# Reshaping a minibinder against an IPExxxVDY family protein

Our target is an IPExxxVDY family protein from Bacteroidota, or possibly one domain of it. The site we care about combines a helical patch with a neighbouring loop and part of a strand.

Here is the target: MSKIVLSLEEDYDFVLIGISCHTKDYRLCWELNKILAVDLIRAENLEISKKNIVSSFSFYEFIDDANYIEYYLISNRGNSGYLVPEQKTMDFFLMIKGNISDNHTKNCIAKINSLSLVLTSFNVNPNQLKSKQNLLF

And here is the 81-residue minibinder we start from: SDEDREWIEGLLEENLEYIKEGKERRLEQFEEKMEEAESDEEKEEVYERYQRGMRLLEIEKKEMFKDFGEEVEEYLEERNQ

Computed backbone of the complex, before any changes:
């Protein structure tokens, strides 16, 4: 019997913002830290293995213990493919885990969209993504 | 030209400030976690995480210097057209 991987809808109870941005990851990280008042720091790359192929994606994190919120910035393009191939026009994803309001989310998107280096950003429903399992780390 | 020099110095200063803040934040986290650590094993883990974080920053710094050199070359080539 093959191992069955189970995920629950609650496993995807986070905010996912797709960002189209033709720039280097560290420059987007720098600008996001300033406009969102957060402290994303480069961490070990996120690695996805399929059929003996390992794809590696740049990965930044900030854990705000005071507010019980976690922030992650992840590249969509890796060395061997996409993190979320159905969203190829997004260069990065910003993931926010925690109890945040819809208004907070709208404000984050508005702030991100105000950055001159950002072409567009929008909320993505992670439960509707075919590749959503890649977002469970 | 003075405009070229200001552009180059501005880009360099942004990169240096990013690196400086990255070092400061990692050191701050290290000091906090070291004070919270109670056992020698916990202290060793805190130190290893700090060392790993500093190695990642050094790798990122090397990428930024490489990118900086390429961006300066492209900038100057465009102005010579």
């Amino acid at each position: 019997m093959s191992k069955i991987v189970l995920s629950l809808e609650e496993d995807y109870d986070f905010v996912l913002i797709g960002i189209s941005c033709h720039t280097k990851d560290y420059r987007l990280c720098w600008e996001l830290n300033k406009i969102l008042a957060v402290d994303l720091i480069r961490a070990e790359n996120l690695e996805i293995s399929k059929k003996n192929i390992v794809s590696s994606f740049s990965f930044y994190e900030f854990i705000d213990d005071a507010n019980y919120i976690e922030y992650y910035l992840i590249s969509n393009r890796g060395n061997s493919g996409y993190l979320v191939p159905e969203q190829k026009t997004m260069d990065f994803f910003l993931m926010i885990k925690g109890n945040i309001s819809d208004n907070h989310t709208k404000n984050c998107i508005a702030k991100i969209n105000s950055l001159s280096l950002v072409l567009t950003s929008f909320n993505v429903n992670p439960n509707q993504l075919k590749s959503k399992q890649n977002l469970l780390f | 030209s003075d405009e070229d020099r200001e552009w180059i110095e501005g880009l360099l200063e942004e990169n240096l400030e990013y690196i400086k803040e990255g070092k400061e934040r990692r050191l701050e986290q290290f000091e906090e976690k070291m004070e919270e650590a109670e056992s020698d094993e916990e202290k060793e883990e805190v130190y290893e995480r700090y060392q790993r974080g500093m190695r990642l920053l050094e790798i990122e710094k090397k990428e930024m210097f490489k990118d900086f050199g390429e961006e300066v070359e492209e900038y100057l080539e465009e102005r010579n057209q």

Every structure, and the effect of every change, is inferred from computer prediction rather than measured.

On the target, the helical patch offers the aromatic rings of Y26 and W30, flanked by positively charged K24 and R27. The loop runs from D39 to E44, and the strand contributes Y60.

The binder meets this surface with two helices. The first lays E17, Y18 and E21 against target W30, and R25 and R26 against target I41. The second brings R52, L56 and E60 to the loop, M64 to target Y26, and D67 and E71 to target K24 and R27. Each mutant is built on the best design so far, which we call the reference, and is judged against it.

Mutant 1. Under N15G, predicted binding to the target is far worse. Binder N15, in the first helix, only grazes target R27, yet with glycine the binder cannot be placed reliably. So faint a contact hardly explains the loss. More likely, flexible glycine weakens the helix that presents the binding residues.

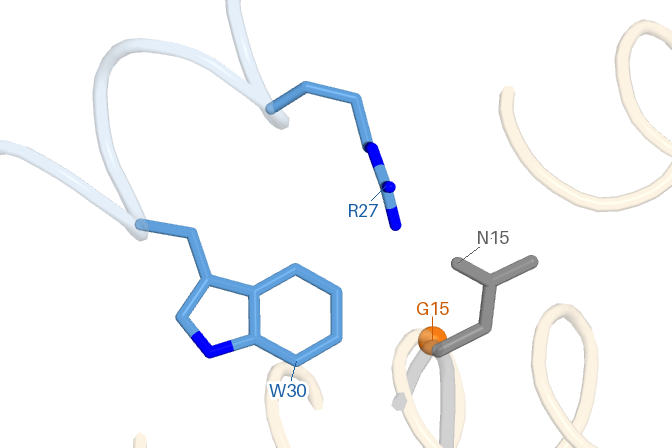
N15G is shown near target R27 and W30, with the old side chain gray, the new residue orange and the target's residues blue. Here and below, any dashes link polar atoms that lie close in one sampled model; the text follows the consensus of the predictions, so the two can differ.

Mutant 2. The pair Y18M and E21I is predicted to be roughly neutral for affinity. Both first-helix positions still lean on target W30, although methionine gives up the tyrosine's contact with target Y26. Binder E14 also comes close to the like charge of target E31. Other hydrophobic side chains can apparently cover W30, but without a gain we keep the starting design.

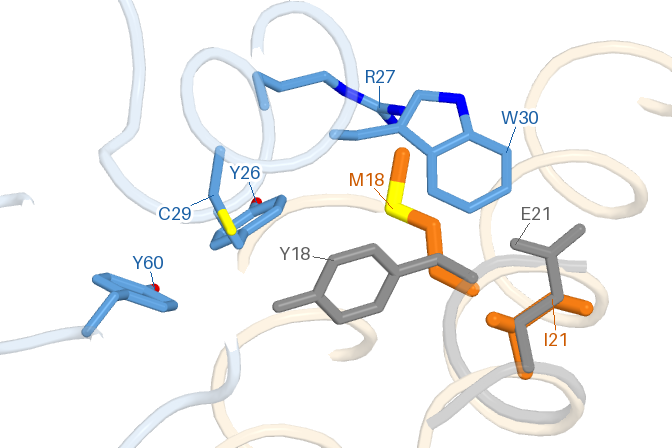
Y18M and E21I appear with target Y26, R27, C29, W30 and Y60.

Mutant 3. It seems from the prediction that E21P binds far less strongly than the reference. Binder E21 rests against target W30, and with proline no convincing complex emerges. Since isoleucine is tolerated here in the previous pair, the likely trouble is proline itself, which lacks the backbone amide hydrogen a helix needs.

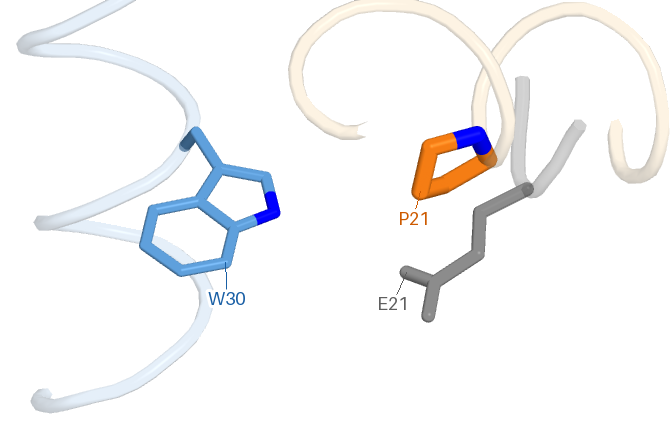
E21P is shown beside target W30.

Mutant 4. The Q29F mutant's modelled grip is far looser than before. Binder Q29, in the first helix, just brushes target I41, and phenylalanine leaves the binding arrangement uncertain. A large, rigid ring may fit poorly at this edge, though the contacts do not establish that.

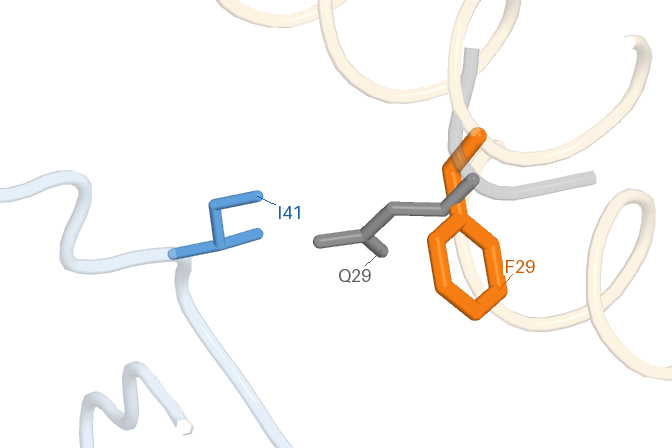
Q29F is shown beside target I41.

Mutant 5. Carrying R26I, the computed complex appears far less stable than the reference. Binder R26 reaches from the first helix to lie along target I41 and hydrogen-bond to the backbone of target R42. Isoleucine has neither that reach nor a side-chain donor, which may be why the mutant finds no dependable position.

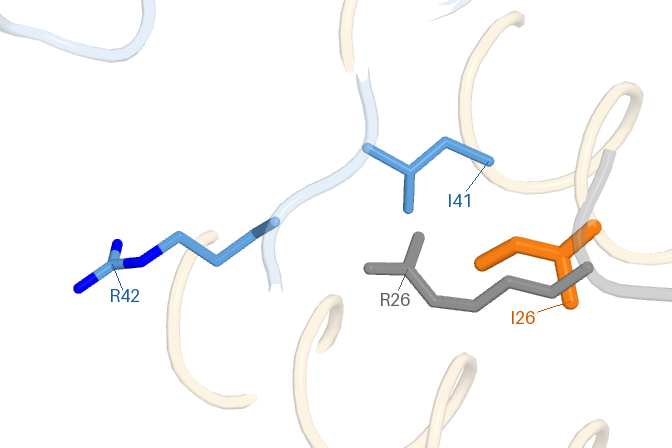
R26I appears with target I41 and R42.

Mutant 6. Under M64I, predicted binding is better. This second-helix position sits against target Y26 both before and after, while binder E60 loses its hydrogen bond to target Y60. The contacts alone do not explain the gain, but perhaps the stiffer, branched isoleucine seats better against the ring. We carry M64I forward in a new reference.

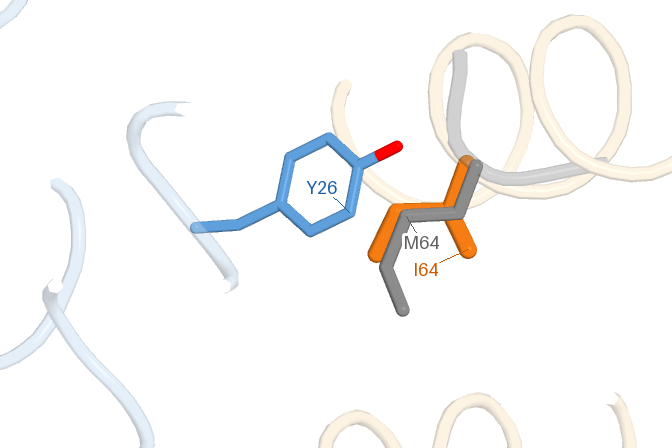
M64I is shown beside target Y26.

Mutant 7. D67V is predicted to be a strongly affinity-reducing change. Binder D67, in the second helix, nestles against target K24 and Y26, forming a salt bridge with the lysine and a hydrogen bond with the tyrosine. Valine can make neither bond, which plausibly explains why no reliable complex is found.

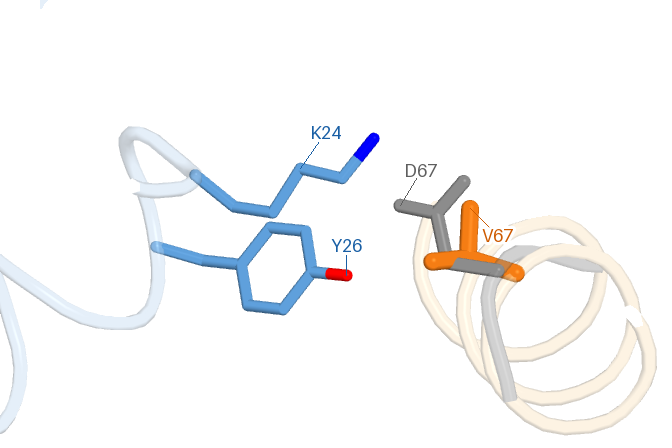
D67V, overlaid on the earlier design's pose, appears with target K24 and Y26.

Mutant 8. With E17D and K33R, the binder is expected to bind about as strongly as the reference. Both first-helix changes preserve charge. The shorter aspartate still reaches target W30, and where lysine skims target D65, arginine makes no consistent contact. Little changes at the interface, and we keep neither.

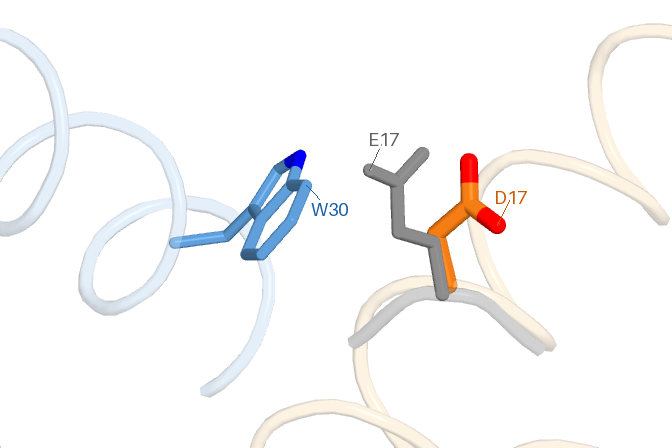
E17D is shown beside target W30.

Mutant 9. With E17A and Q29F, the predicted grip is far looser than before. Alanine still touches target W30, and binder E60 regains its hydrogen bond to target Y60, but phenylalanine loses the glutamine's slight contact with target I41. These small shifts do not account for the drop. Q29F is our suspect, given its earlier result alone, although we cannot clear E17A.

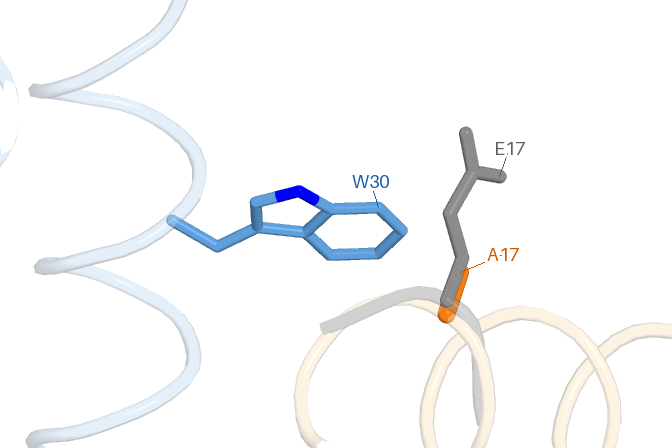
E17A is shown beside target W30.

Mutant 10. Carrying L11E and Y18D, the modelled complex appears far less stable than the reference. In the first helix, L11 lightly meets target R27, while Y18 spans target Y26 and W30. With both acidic, the binder has no trustworthy placement. A short, charged aspartate should be a poor partner for those rings, but we cannot separate its effect from that of L11E.

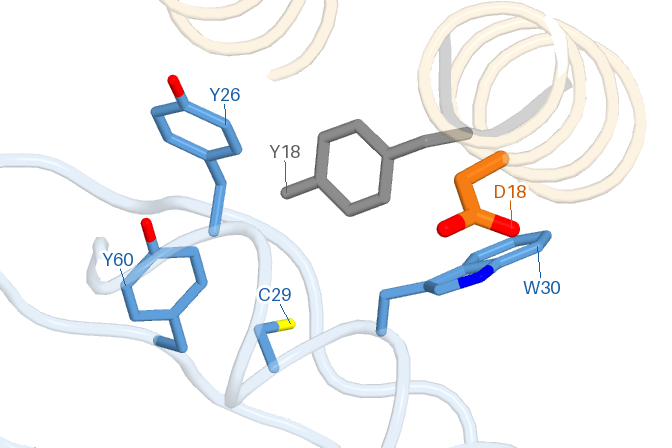
Y18D, overlaid on the earlier design's pose, appears with target Y26, C29, W30 and Y60.

Mutant 11. Under L56R, computed binding is far worse. Binder L56, in the second helix, fits against target A43 and E44, and with arginine the docking becomes uncertain. You might expect E44 to welcome a positive charge. The spot seems instead to need compact hydrophobic packing, and nearby target R42 may repel the newcomer.

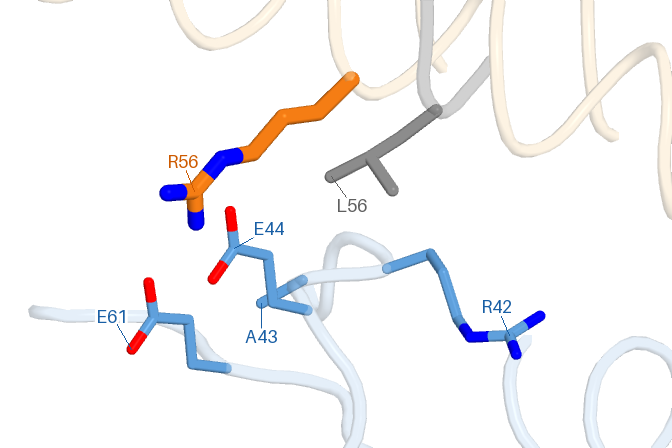
L56R appears with target R42, A43, E44 and E61.

Mutant 12. G22Q is predicted to be an affinity-enhancing change. Glycine at this first-helix position makes no lasting contact, whereas glutamine lies against target I41 and hydrogen-bonds to the backbone of target L40 and R42. Binder Y18 also picks up target C29, and binder E60 recovers its bond to target Y60. Glutamine probably fills a gap with an amide suited to exposed backbone, and may steady the helix too. G22Q joins the reference.

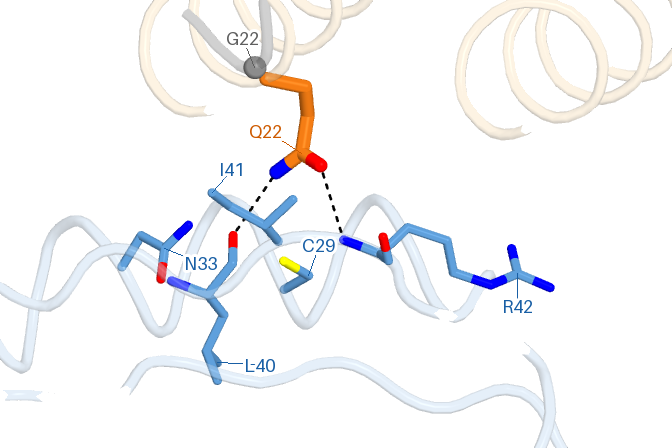
G22Q appears with target C29, N33, L40, I41 and R42.

Mutant 13. It seems from the prediction that E14Q with Q29I binds more strongly than the reference. In the first helix, position 14 goes from no regular contact to resting on target W30, while position 29 still only grazes target I41. A salt bridge between binder R25 and target D39 is lost. Removing a negative charge near target E31 may help, and isoleucine may fit where phenylalanine does not, but neither change is tested alone. We carry both forward.

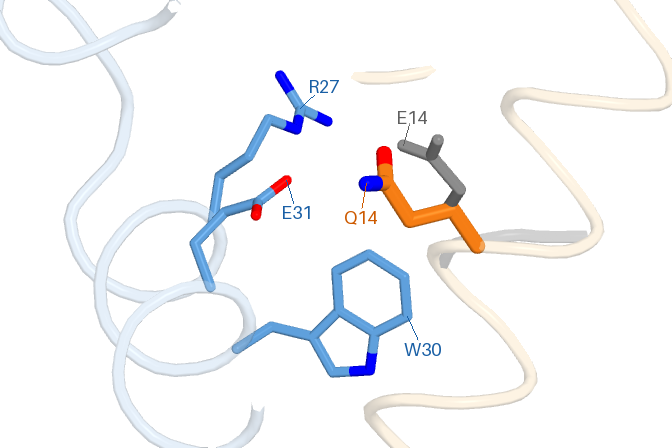
E14Q appears with target R27, W30 and E31.

Mutant 14. The R25S mutant's predicted grip is hardly tighter or looser than before. Arginine, in the first helix, lies across target D39 and I41. Serine keeps the I41 contact and hydrogen-bonds to D39, so a positive charge seems dispensable here. The reference stays as it is.

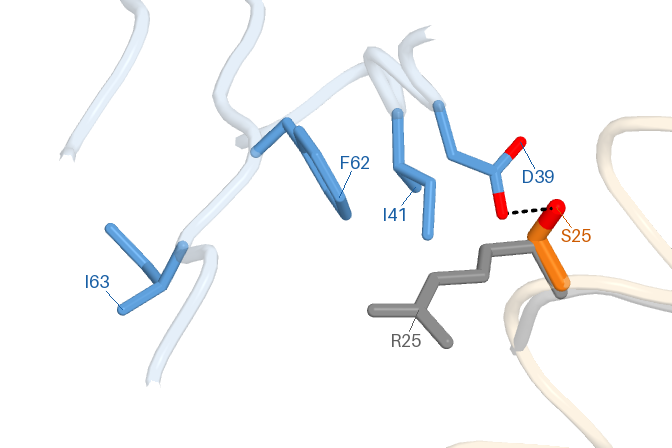
R25S appears with target D39, I41, F62 and I63.

Mutant 15. Carrying E60K, the predicted complex appears far less stable than the reference. Binder E60, in the second helix, forms a salt bridge with target R42 and a hydrogen bond with target Y60. Lysine presumably turns the attraction to R42 into repulsion, and the binder no longer settles into a clear position.

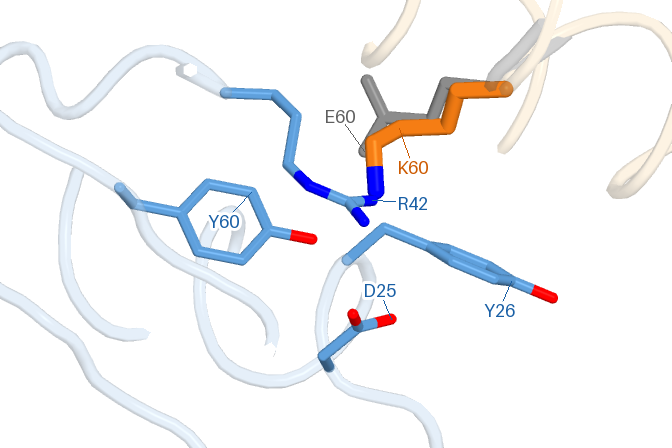
E60K, overlaid on the earlier design's pose, appears with target D25, Y26, R42 and Y60.

Mutant 16. Under Y18V, modelled binding is far worse. Binder Y18 covers target Y26, C29 and W30, and valine yields no credible arrangement. Recall that methionine is tolerated here alongside E21I. That suggests the position needs reach as well as hydrophobic surface, and valine is too short.

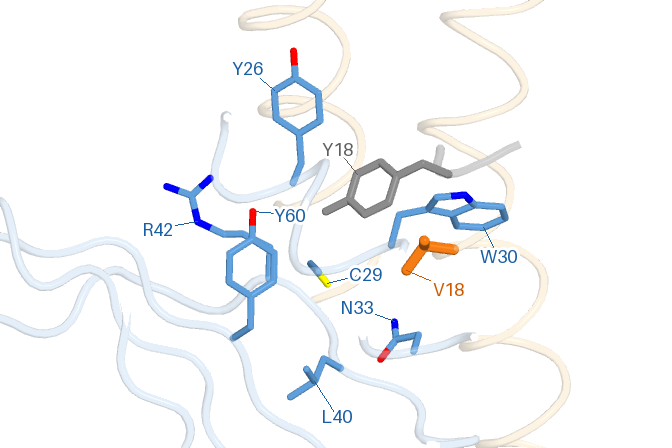
Y18V appears among target residues including Y26, C29, W30 and Y60.

Mutant 17. I64D is computed to reduce affinity sharply. Binder I64 presses against target Y26, and with aspartate the complex is poorly defined. Methionine and isoleucine both offer that ring a nonpolar surface, whereas a carboxylate would likely have to shed water for little return.

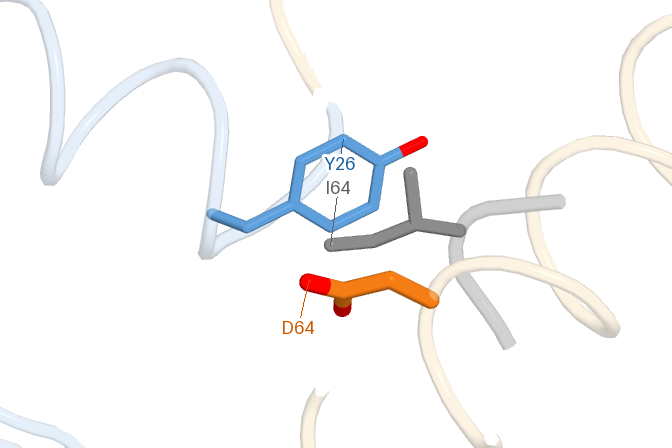
I64D is shown beside target Y26.

Mutant 18. With R25I and G53H, the binder is expected to bind more strongly than the reference. Isoleucine keeps the arginine's contacts with target D39 and I41, and histidine reaches I41 from the second helix, where glycine has no stable contact. Salt bridges appear between binder K33 and target D65, and between binder E63 and target R42. In exchange, binder Q22 and R26 lose their hydrogen bonds to the target's R42 backbone, binder Y18 leaves target C29, and binder E28 approaches the like charge of target D39. Enclosing I41 more fully may outweigh those costs, though we cannot credit either change alone. We keep both.

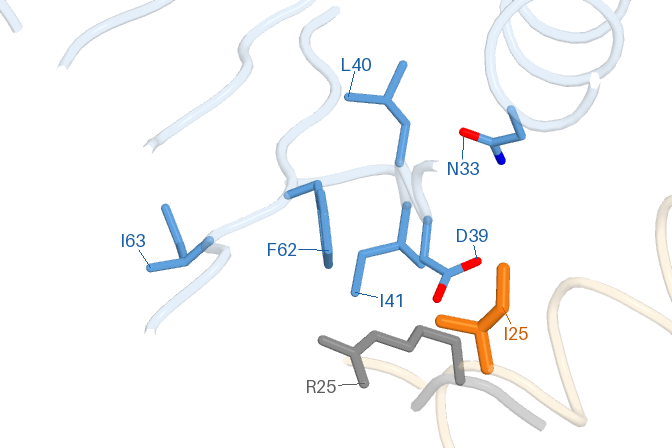
R25I appears with target N33, D39, L40, I41, F62 and I63.

That last mutant is our best overall, carrying E14Q, G22Q, R25I, Q29I, G53H and M64I. It is predicted to bind far better than the starting design, and its interface is modelled with confidence.

Here is its sequence: SDEDREWIEGLLEQNLEYIKEQKEIRLEIFEEKMEEAESDEEKEEVYERYQRHMRLLEIEKKEIFKDFGEEVEEYLEERNQ

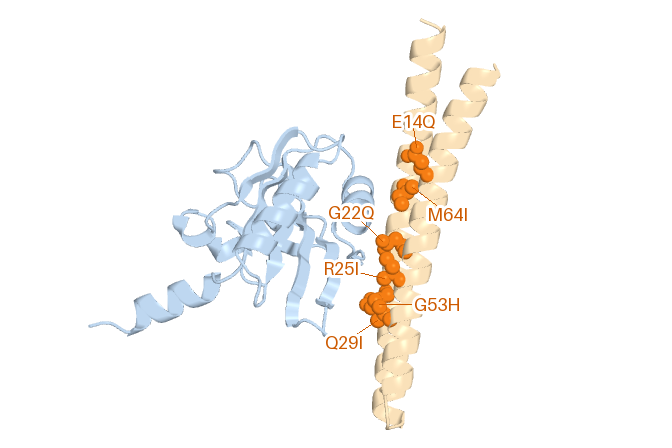
The whole final complex shows the target in pale blue and the binder in pale orange, with side chains that differ from the start as orange spheres.

So what does this target want? At its aromatic patch, the predictions favor a long, largely nonpolar side chain at binder position 18, with tyrosine spanning target Y26 and W30, and isoleucine at binder position 64 against Y26. Binder Q14, E17 and E21 complete the cover over W30. At the loop, they favor surrounding target I41 with binder Q22, I25, R26 and H53, with the glutamine also bonding to backbone, and keeping binder L56 against target A43 and E44.

Around that packing, the predictions favor acids at binder positions 60 and 67, facing target R42 and K24 and hydrogen-bonding to target Y60 and Y26. Salt bridges from binder R52 to target E44 and from binder E71 to target R27 are present at both start and finish, though no mutant tests them. On the binder, the predictions argue against glycine at 15 or proline at 21, short side chains at 18, isoleucine at 26, phenylalanine at 29, arginine at 56, aspartate at 64, and reversing the charge at 60 or removing it at 67.